Biochemist: The target is the thiol-disulfide oxidoreductase DCC from Neorhizobium galegae, possibly one domain of it. What chemical problem does this site pose?

Structural biologist: It is mostly a greasy surface built from helices, rich in Leu, Met, Phe and Ala, with Trp27 among them. Yet Lys31, Arg35 and Lys100 put positive charge in the same area. A binder has to cover the nonpolar part snugly and still give those charges acceptable company.

Biochemist: Here are the two chains. The target reads: MKLDFASDFLGCQGIVFFDGECRFCRWALKKLLSRDITRKLKVCNVRSDRGRALMESYGRRPESTFGYLTPKQMHFDVEAYDALLNGPAPIPGLGVMVAKMPRALSKLAYLAIANNRPFFSSLVPPKADVTIDANRYIADGM
The starting minibinder, 66 residues long, reads: DDLTFDELLTAAKLFRRFVRTFFGDDDDDDGGGAMEAILIAFAQAAKDLFKDDEQYREFLKFLLDA

Structure prediction before any mutation:
């Protein structure tokens, strides 16, 4: 069943849901994965069959959603951002920087990034736009 | 819910360090200018938290200064 992720967690601790058509999102996700040295994260394109099914089950449009799923719960948007950086963070100490920010400013920072994705995508050079390795995706998550 | 100017400056230091640490690796500092654009977008999103334009310009100068 597309909404059963139990087996996907046998090989990872969290699944990042991202928009595979967003150049900035791919660039940012590559930066995140390059720092996930112990490979605790897998990814899923929100536009994949599994990504769409999960987003729809929460009443969300895939194109506007950033998500982070753990065995315990699903997180969206700024909460996914916080859970990624404060959990088993790929970059030690970076989550501490985010945790020290007032919550209102963390939300503004996330919204400033999220609301400007097309503009940021236009700034990412094509040479920096590399594909994410297929082995980082959950099954049927591309 | 009311942030002092000192709290805003502290948050700016943390966010700037986060952006530069997360998006800047050893060999790629600018992402085509995306890192600076992120900092500017954050400043613009926070603009209404300042009491006047002078305080906002001081914040923006501080945020973009190395």
């Amino acid at each position: 069943m597309k909404l059963d992720f139990a087996s996907d967690f046998l090989g990872c601790q969290g699944i990042v849901f991202f928009d595979g058509e967003c150049r900035f999102c791919r660039w940012a996700l590559k930066k995140l994965l390059s720092r996930d040295i112990t490979r605790k994260l897998k990814v899923c394109n929100v536009r994949s069959d599994r990504g769409r099914a999960l987003m729809e089950s929460y009443g969300r449009r895939p194109e506007s959603t950033f998500g982070y799923l753990t065995p315990k719960q699903m997180h969206f948007d700024v909460e996914a951002y916080d859970a990624l950086l404060n959990g088993p963070a790929p970059i030690p100490g970076l989550g501490v920087m985010v945790a020290k920010m007032p919550r209102a400013l963390s939300k503004l920072a996330y919204l400033a990034i999220a609301n400007n994705r097309p503009f940021f995508s236009s700034l990412v050079p094509p040479k920096a736009d590399v594909t994410i390795d297929a082995n980082r995706y959950i099954a049927d998550g591309m | 819910d009311d942030l002092t100017f000192d709290e805003l400056l502290t948050a700016a230091k943390l966010f700037r360090r986060f952006v530069r640490t997360f998006f800047g690796d050893d060999d790629d500092d600018d992402g085509g200018g995306a890192m600076e654009a992120i900092l500017i977008a954050f400043a613009q999103a926070a603009k209404d938290l300042f009491k006047d334009d002078e305080q906002y310009r001081e914040f923006l100068k501080f945020l973009l200064d190395a």

Structural biologist: The binder is two helices joined by an acidic loop. Helix 1 lays Phe15, Phe18, Phe22 and Phe23 on the target, helix 2 adds Ile38 and Phe42, and loop residue Asp25 forms a salt bridge with target Lys31. One caution: the structures and the binding outcomes alike are a model's calculations, not measurements.

Biochemist: Take helix 2 first. What does Phe42→Val do?

Structural biologist: This candidate is predicted to bind more weakly, so the starting design remains the working design. Phe42 packs against target Ala109; with Val42 the model no longer settles on a placement it trusts. Val is much smaller, so it probably covers less of the surface.

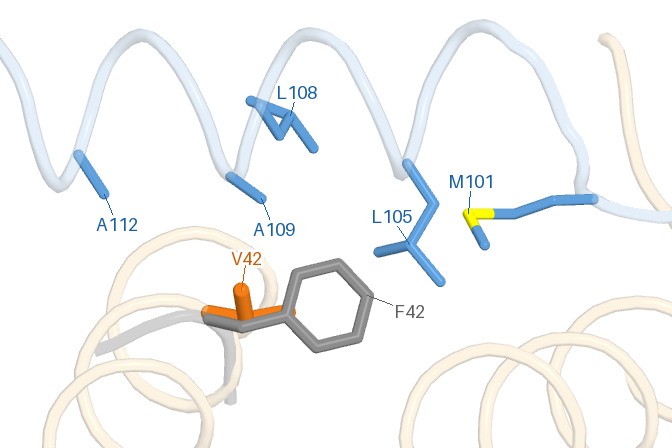
Close-up of Phe42→Val, with the old side chain in gray, the new one in orange and target residues Met101, Leu105, Leu108, Ala109 and Ala112 in blue. Throughout, dashed lines are the polar contacts of just the one model drawn; only those that persist from model to model count as bonds in the text.

Biochemist: Next, a pair: Leu14→Met in helix 1 and Gly31→Ser at the start of helix 2.

Structural biologist: The pair is predicted to bind more weakly and is dropped. Leu14 rests on target Met97, Lys100 and Met101, while Gly31 only grazes Trp27 and the stretch from Leu123 to Pro125. Neither new residue gets a reliable placement. The contacts don't explain why, or which substitution is to blame.

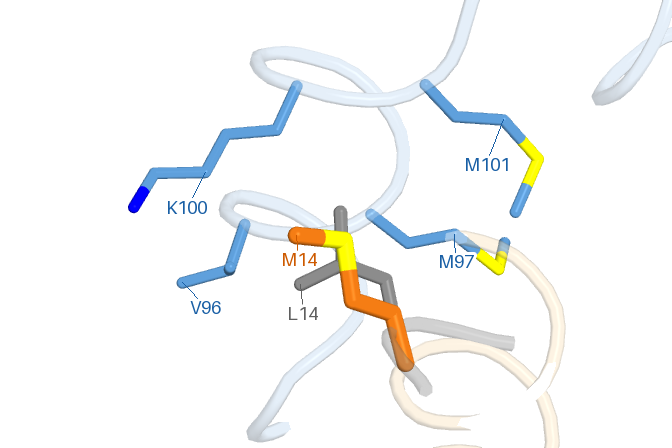
Close-up of Leu14→Met beside target residues Val96, Met97, Lys100 and Met101.

Biochemist: And Ala11→Ser, in helix 1?

Structural biologist: It is predicted to bind far more tightly, and Ser11 enters the working design. Ala11 touches target Leu105; Ser11 touches Met101 instead, and Phe18 picks up Met97. Those are small changes beside so large a predicted gain, and the contacts don't fully account for it.

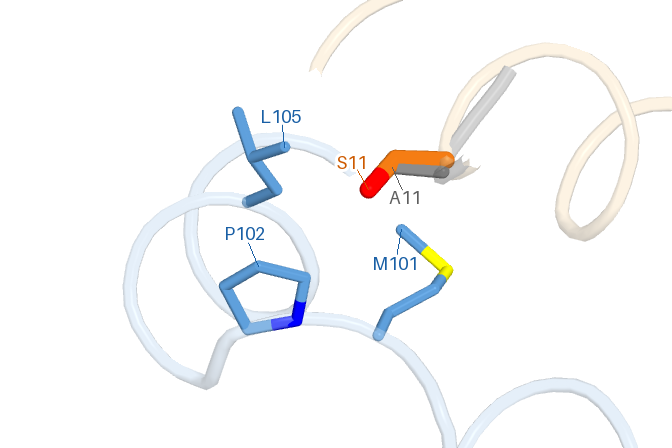
Close-up of Ala11→Ser with target residues Met101, Pro102 and Leu105.

Biochemist: Now three together: Ser11→Pro, Ala41→Gly and Phe42→Tyr.

Structural biologist: Predicted to bind far more weakly, so all three are discarded. In the working design Ser11 meets target Met101, Ala41 meets Ala112, and Phe42 covers Leu108 and Ala109. None of the replacements is placed with confidence. Proline tends to disturb a helix, which may contribute, but the trio can't be untangled.

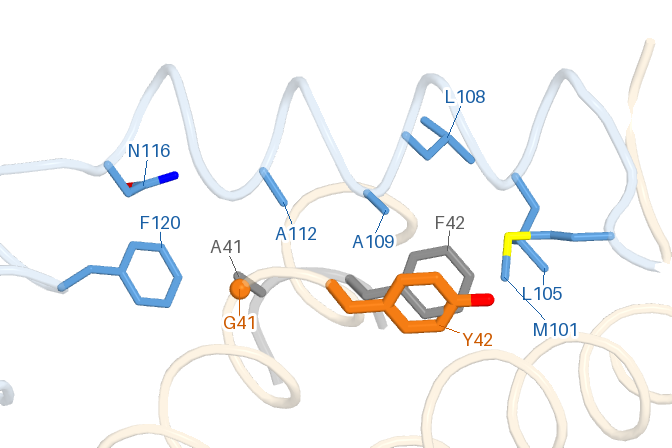
Close-up of Phe42→Tyr and Ala41→Gly near target residues Met101, Leu105, Leu108, Ala109, Ala112, Asn116 and Phe120.

Biochemist: Leu3→Phe in the leading loop, with Gly33→Arg in helix 2?

Structural biologist: This candidate is predicted to bind more tightly, and both substitutions are carried forward. Phe3 keeps the partners Leu3 had, target Pro102 and Leu105. Arg33 stays at the margin near Leu123, as Gly33 did, while neighboring Ala34 gains contact with Leu123. The bigger aromatic ring may cover more surface, though the two changes are not separated.

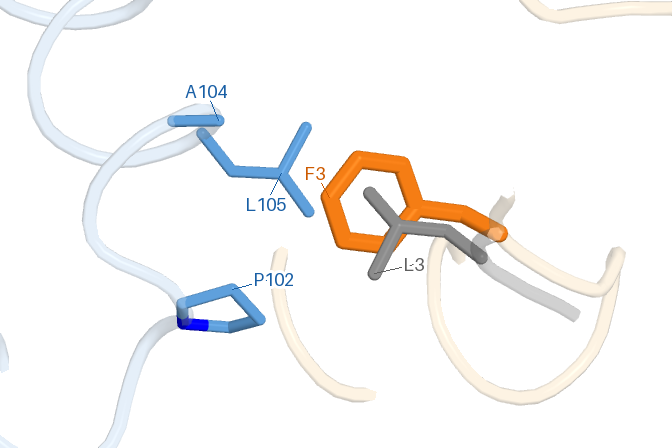
Close-up of Leu3→Phe with target residues Pro102, Ala104 and Leu105.

Biochemist: Then Phe18→Leu, Phe23→Ala and Asp30→Glu.

Structural biologist: Together they are predicted to bind more weakly, and the working design stands. Phe18 spans target Leu85, Leu94 and Val98; Leu18 reaches only Met97. Phe23 loses its packing on Phe24, Trp27 and Ala28 when it becomes Ala, though the backbone hydrogen bond to Lys31 survives. Glu30 still sits on Pro125, as Asp30 did. Lost aromatic bulk is a likely reason, but it can't be pinned to one position.

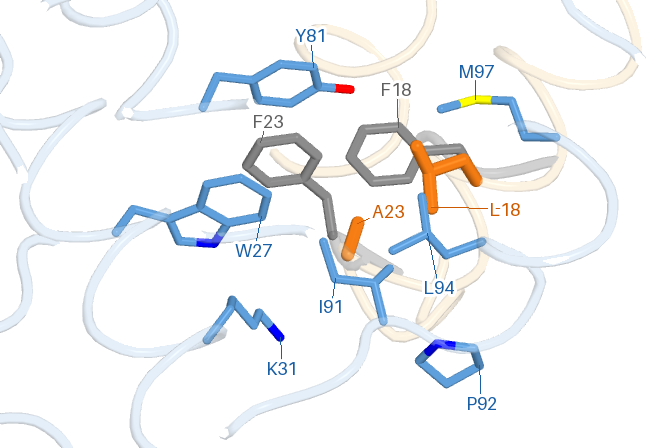
Close-up of Phe18→Leu and Phe23→Ala with target residues Trp27, Lys31, Tyr81, Ile91, Pro92, Leu94 and Met97.

Biochemist: A single change in helix 2: Ala37→Asn?

Structural biologist: Predicted to bind far more weakly, so Ala37 stays. Ala37 nestles against target Phe119 and Phe120. Asn37 touches Leu123 instead and the whole pose shifts: Ser11 leaves Met101, and Phe22 gives up its backbone hydrogen bond to Arg35. A larger, polar side chain is probably a poor neighbor for two phenylalanines.

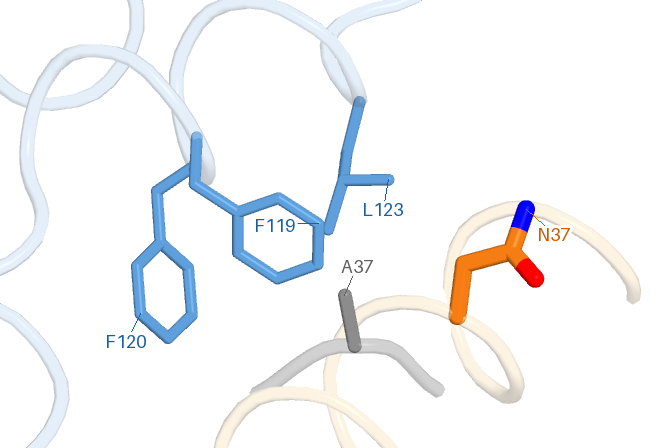
Close-up of Ala37→Asn with target residues Phe119, Phe120 and Leu123.

Biochemist: At the end of helix 1, Phe22→Ile with Phe23→Tyr?

Structural biologist: The double substitution is predicted to bind far more weakly and goes no further. Ile22 keeps target Lys31 and Leu94 but loses Ala28, Leu32 and the backbone hydrogen bond to Arg35. Tyr23 holds Trp27 and Ala28, gains packing on Lys31, and loses Phe24 along with its own backbone hydrogen bond to Lys31. Tyrosine's polar hydroxyl may suit this greasy patch badly, but the pair leaves the blame open.

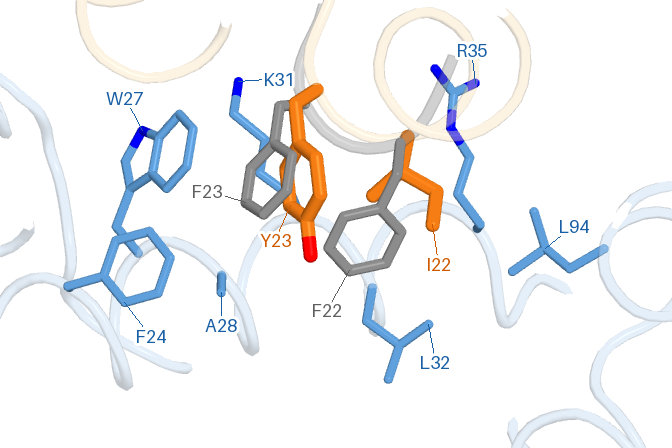
Close-up of Phe22→Ile and Phe23→Tyr with target residues Phe24, Trp27, Ala28, Lys31, Leu32, Arg35 and Leu94.

Biochemist: Leu8→Ile in helix 1, joined by Ala37→Val?

Structural biologist: Again predicted to bind far more weakly; the working design is unchanged. Leu8 packs on target Leu105, which Ile8 scarcely reaches. Val37 keeps Phe119 but loses Phe120, and the backbone hydrogen bonds from Phe22 to Arg35 and from Phe23 to Lys31 disappear. Extra bulk at position 37 may be crowding the site, an idea that also fits Asn37, but Ile8 could share the cost.

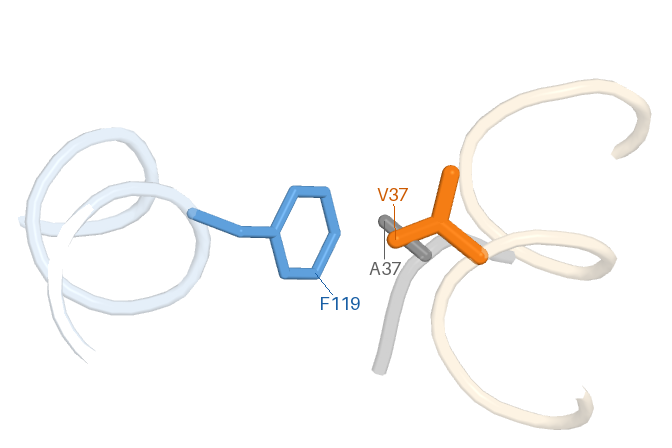
Close-up of Ala37→Val near target Phe119, with the old binder laid onto the new pose.

Biochemist: Thr21→Ser, on its own?

Structural biologist: It is predicted to bind about as tightly as the working design, which therefore keeps Thr21. The backbone hydrogen bond to target Arg35 persists, and only the packing on Leu94 goes. The methyl group that serine lacks seems to matter little here.

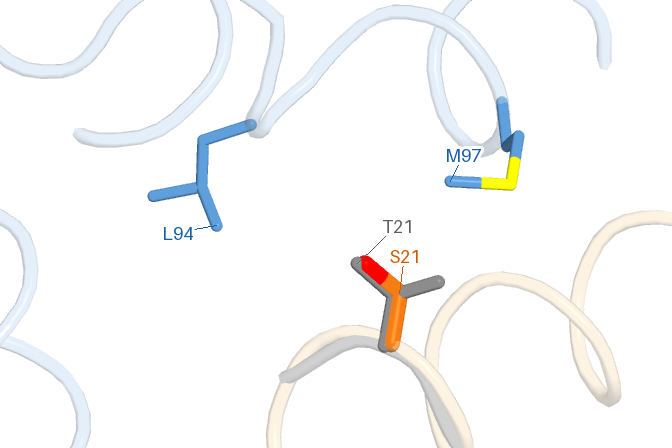
Close-up of Thr21→Ser with target residues Leu94 and Met97.

Biochemist: Phe18→Thr, paired with Ala45→Met in helix 2?

Structural biologist: Predicted to bind more weakly, and neither is kept. Thr18 forms a side-chain hydrogen bond to the backbone of target Gly93 and touches Gly93, Leu94 and Met97, but it gives up Leu85 and Val98. Met45 extends Ala45's contact with Leu108 to Leu111 and Ala112. One hydrogen bond probably doesn't repay the loss of a large ring, though the pairing leaves some doubt.

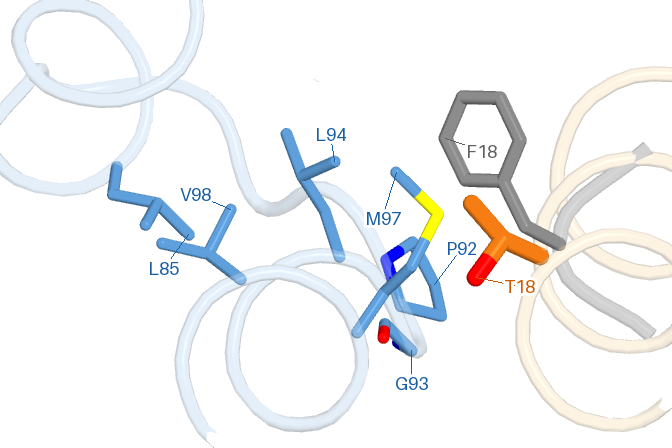
Close-up of Phe18→Thr with target residues Leu85, Pro92, Gly93, Leu94, Met97 and Val98.

Biochemist: Three in helix 2: Gly31→Ala, Ala34→Ile and Ala45→Gln.

Structural biologist: This candidate is predicted to bind more tightly, and all three join the working design. Ala31 now packs on target Trp27, which Gly31 only grazed. Ile34 keeps Trp27 and Leu123 and adds Phe24. Gln45 reaches Leu108, Leu111 and Ala112 and hydrogen-bonds with Asn115. In the loop, Asp28 gains a hydrogen bond to Trp27 and a salt bridge with Lys31, while Phe23 loses its backbone hydrogen bond to Lys31. Added nonpolar cover is a plausible reason, but the credit belongs to the set.

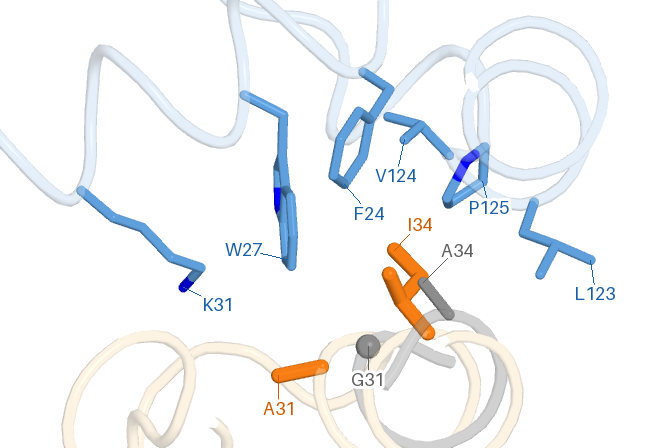
Close-up of Ala34→Ile and Gly31→Ala with target residues Phe24, Trp27, Lys31, Leu123, Val124 and Pro125.

Biochemist: What about Phe22→Val, Asp28→Tyr and Asp30→Tyr?

Structural biologist: Predicted binding is essentially level, so the working design keeps its own residues. Val22 holds only target Leu94, losing Leu32, Ile91 and the backbone hydrogen bond to Arg35. Tyr28 has no lasting contact, so Asp28's links to Trp27 and Lys31 vanish. Tyr30, however, adds Trp27 and Ala128 to Asp30's contact with Pro125. That new aromatic contact may offset the losses.

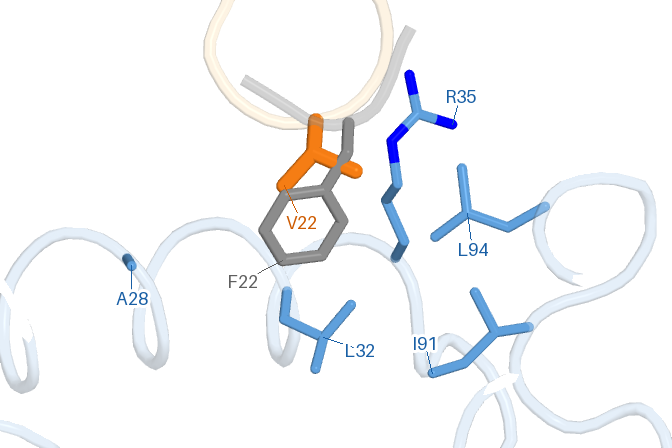
Close-up of Phe22→Val with target residues Ala28, Leu32, Arg35, Ile91 and Leu94.

Biochemist: Phe15→Val, Phe18→Asn and Asp25→Gln?

Structural biologist: The trio is predicted to bind far more weakly and is rejected. Phe15 covers target Met101, Ala109 and Ile113; Val15 finds only Leu105. Asn18 keeps Val98 and hydrogen-bonds through its side chain to the backbone of Ala99, but loses Tyr81, Leu85, Leu94 and Met97. Gln25 packs on Arg35 and, being uncharged, can't keep Asp25's salt bridge with Lys31. Loss of nonpolar cover is a reasonable suspect, with the shares unknown.

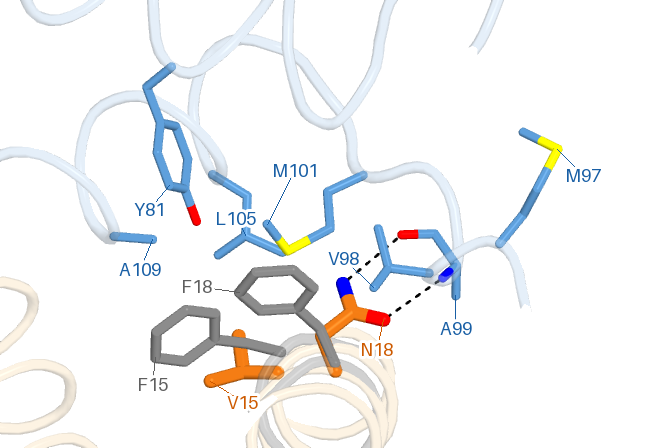
Close-up of Phe18→Asn and Phe15→Val with target residues Tyr81, Met97, Val98, Ala99, Met101, Leu105 and Ala109.

Biochemist: Asp30→Ile, Ile38→Val and Ala46→Arg, all in helix 2?

Structural biologist: Also predicted to bind far more weakly, so none is adopted. Ile30 adds target Trp27 to Pro125. Val38 retains Ile113 and Phe120 but swaps Phe24 for Ala109. Arg46 stays on the fringe near Leu108, just as Ala46 does. Elsewhere, Phe18 loses Tyr81 and Val98, and Phe23 loses Phe24. These shifts don't clearly explain so large a drop.

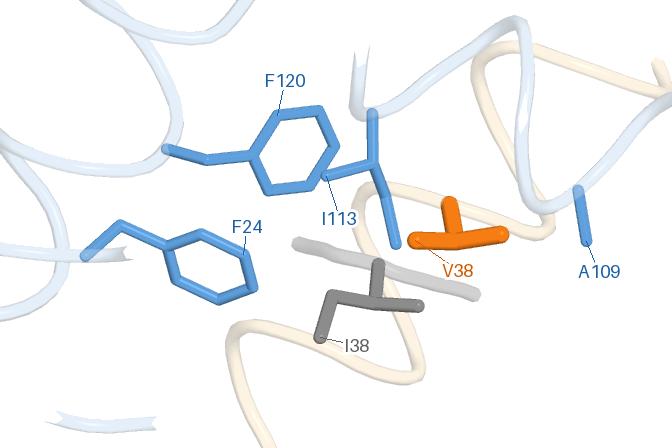
Close-up of Ile38→Val with target residues Phe24, Ala109, Ile113 and Phe120.

Biochemist: Asp2→His in the leading loop, with Thr21→Ser again?

Structural biologist: No real change in predicted binding, and the working design is retained. Residue 2 has no lasting target contact in either form. Ser21 loses the backbone hydrogen bond to target Arg35 and the packing on Leu94 and Met97, keeping only loose proximity. Position 21 again looks tolerant.

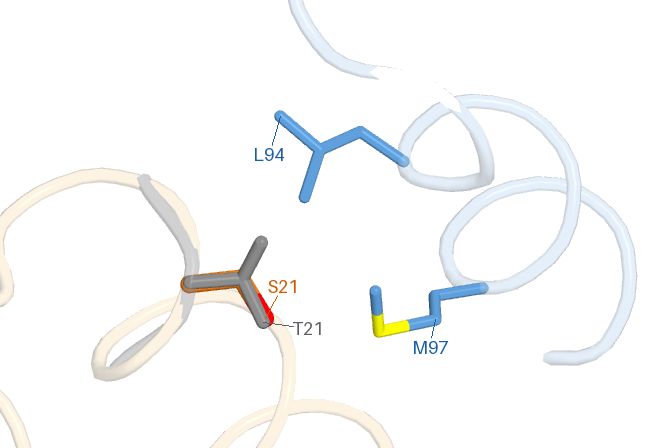
Close-up of Thr21→Ser with target residues Leu94 and Met97.

Biochemist: Arg17→Gly in helix 1, alone?

Structural biologist: It is predicted to bind about equally well, so Arg17 remains. Arg17 packs on target Met97, which Gly17 merely brushes. Leu14 takes up contact with Met97, and that may make good the loss.

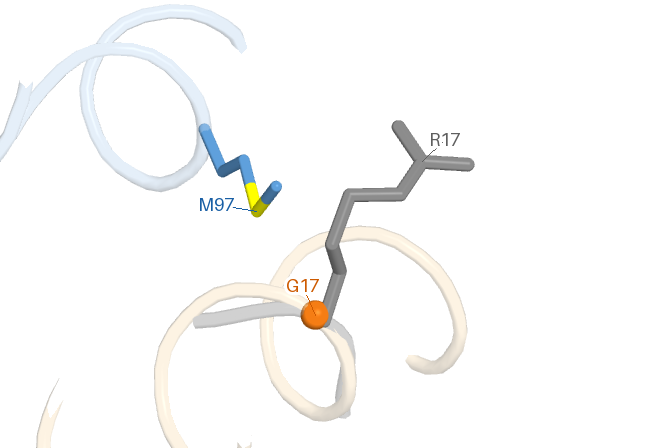
Close-up of Arg17→Gly with target residue Met97.

Biochemist: Ser11→Met and Gln45→Met?

Structural biologist: Predicted to bind far more weakly; both are turned down. Ser11 touches target Met101 and Leu105, and Gln45 covers Leu108, Leu111 and Ala112 while hydrogen-bonding with Asn115. With two methionines the model finds no placement it trusts. Met11 may simply be too large for its spot, but the pair hides which change hurts.

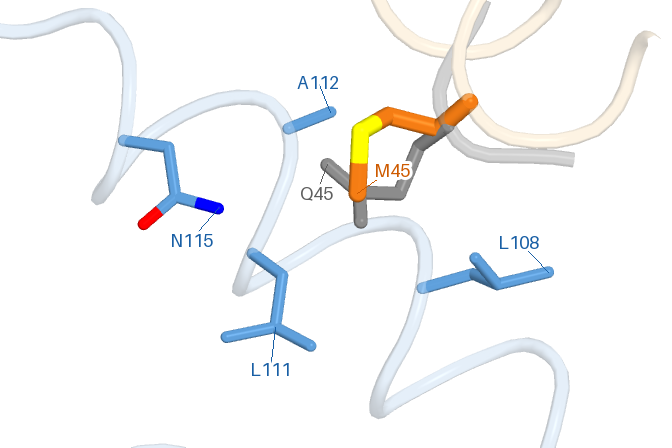
Close-up of Gln45→Met with target residues Leu108, Leu111, Ala112 and Asn115.

Biochemist: And Phe22→Glu, by itself?

Structural biologist: It is predicted to bind more weakly, and Phe22 stays. Glu22 gains a salt bridge with target Arg35 but loses the packing on Leu32, Ile91 and Leu94, plus the backbone hydrogen bond to Arg35. The new charge pairing probably doesn't pay for the nonpolar contact given up.

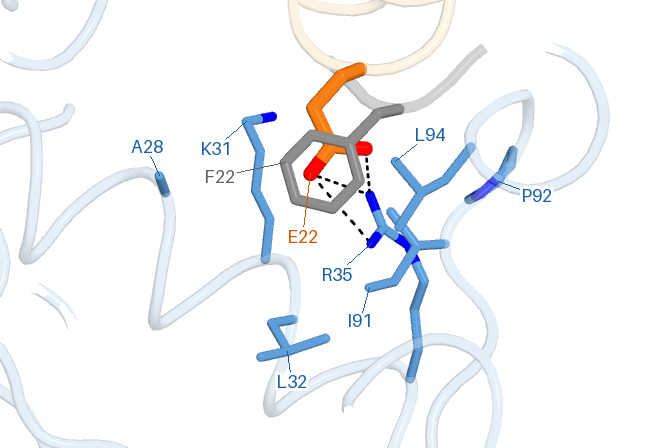
Close-up of Phe22→Glu with target residues Ala28, Lys31, Leu32, Arg35, Ile91, Pro92 and Leu94.

Biochemist: Which design stands best overall?

Structural biologist: The one carrying Leu3→Phe, Ala11→Ser, Gly31→Ala, Gly33→Arg, Ala34→Ile and Ala45→Gln. It is predicted to bind far more tightly than the starting design, and its modelled interface is confident. Its sequence reads: DDFTFDELLTSAKLFRRFVRTFFGDDDDDDAGRIMEAILIAFAQQAKDLFKDDEQYREFLKFLLDA

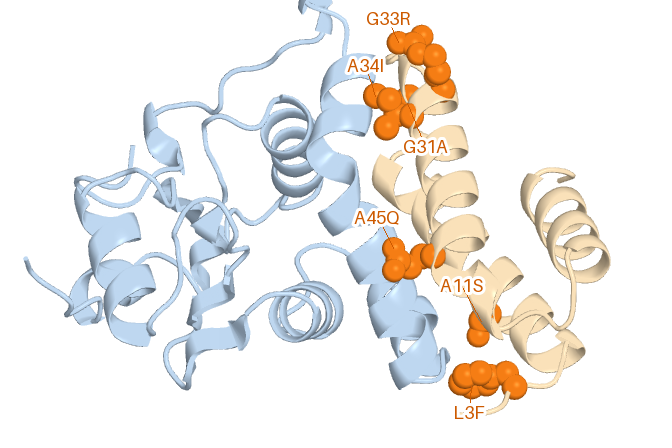
The whole final complex, target in pale blue and binder in pale orange, with the side chains that differ from the start shown as orange spheres.

Biochemist: So what does this target want from a binder?

Structural biologist: Above all, the predictions favor broad nonpolar cover. In helix 1, Phe15, Phe18 and Phe23 carry much of it. Every replacement tried there sits in a weaker candidate, though always alongside other changes. Phe22 belongs to the same face: Glu alone weakens predicted binding, while Val is tolerated in one combination. In helix 2, position 42 favors Phe, since Val alone is worse.

Biochemist: Where does size have to be held back?

Structural biologist: At position 37, which favors small Ala beside target Phe119 and Phe120; Asn alone is far worse, and Val fares badly in company. Position 11 favors Ser, clearly over Ala, while Pro and Met appear only in poor combinations. Ala31, Ile34 and Gln45 are favored as a set, as are Phe3 and Arg33.

Biochemist: And the charges?

Structural biologist: Acidic loop residues suit target Lys31, as Asp25 and Asp28 show, but that benefit is not isolated, and losing Asp28 costs nothing overall in one combination. The predictions advise against buying a salt bridge with nonpolar contact, as Glu22 does. Positions 17 and 21 are forgiving, so they offer room for other needs. Whether any of these designs binds in reality remains unknown.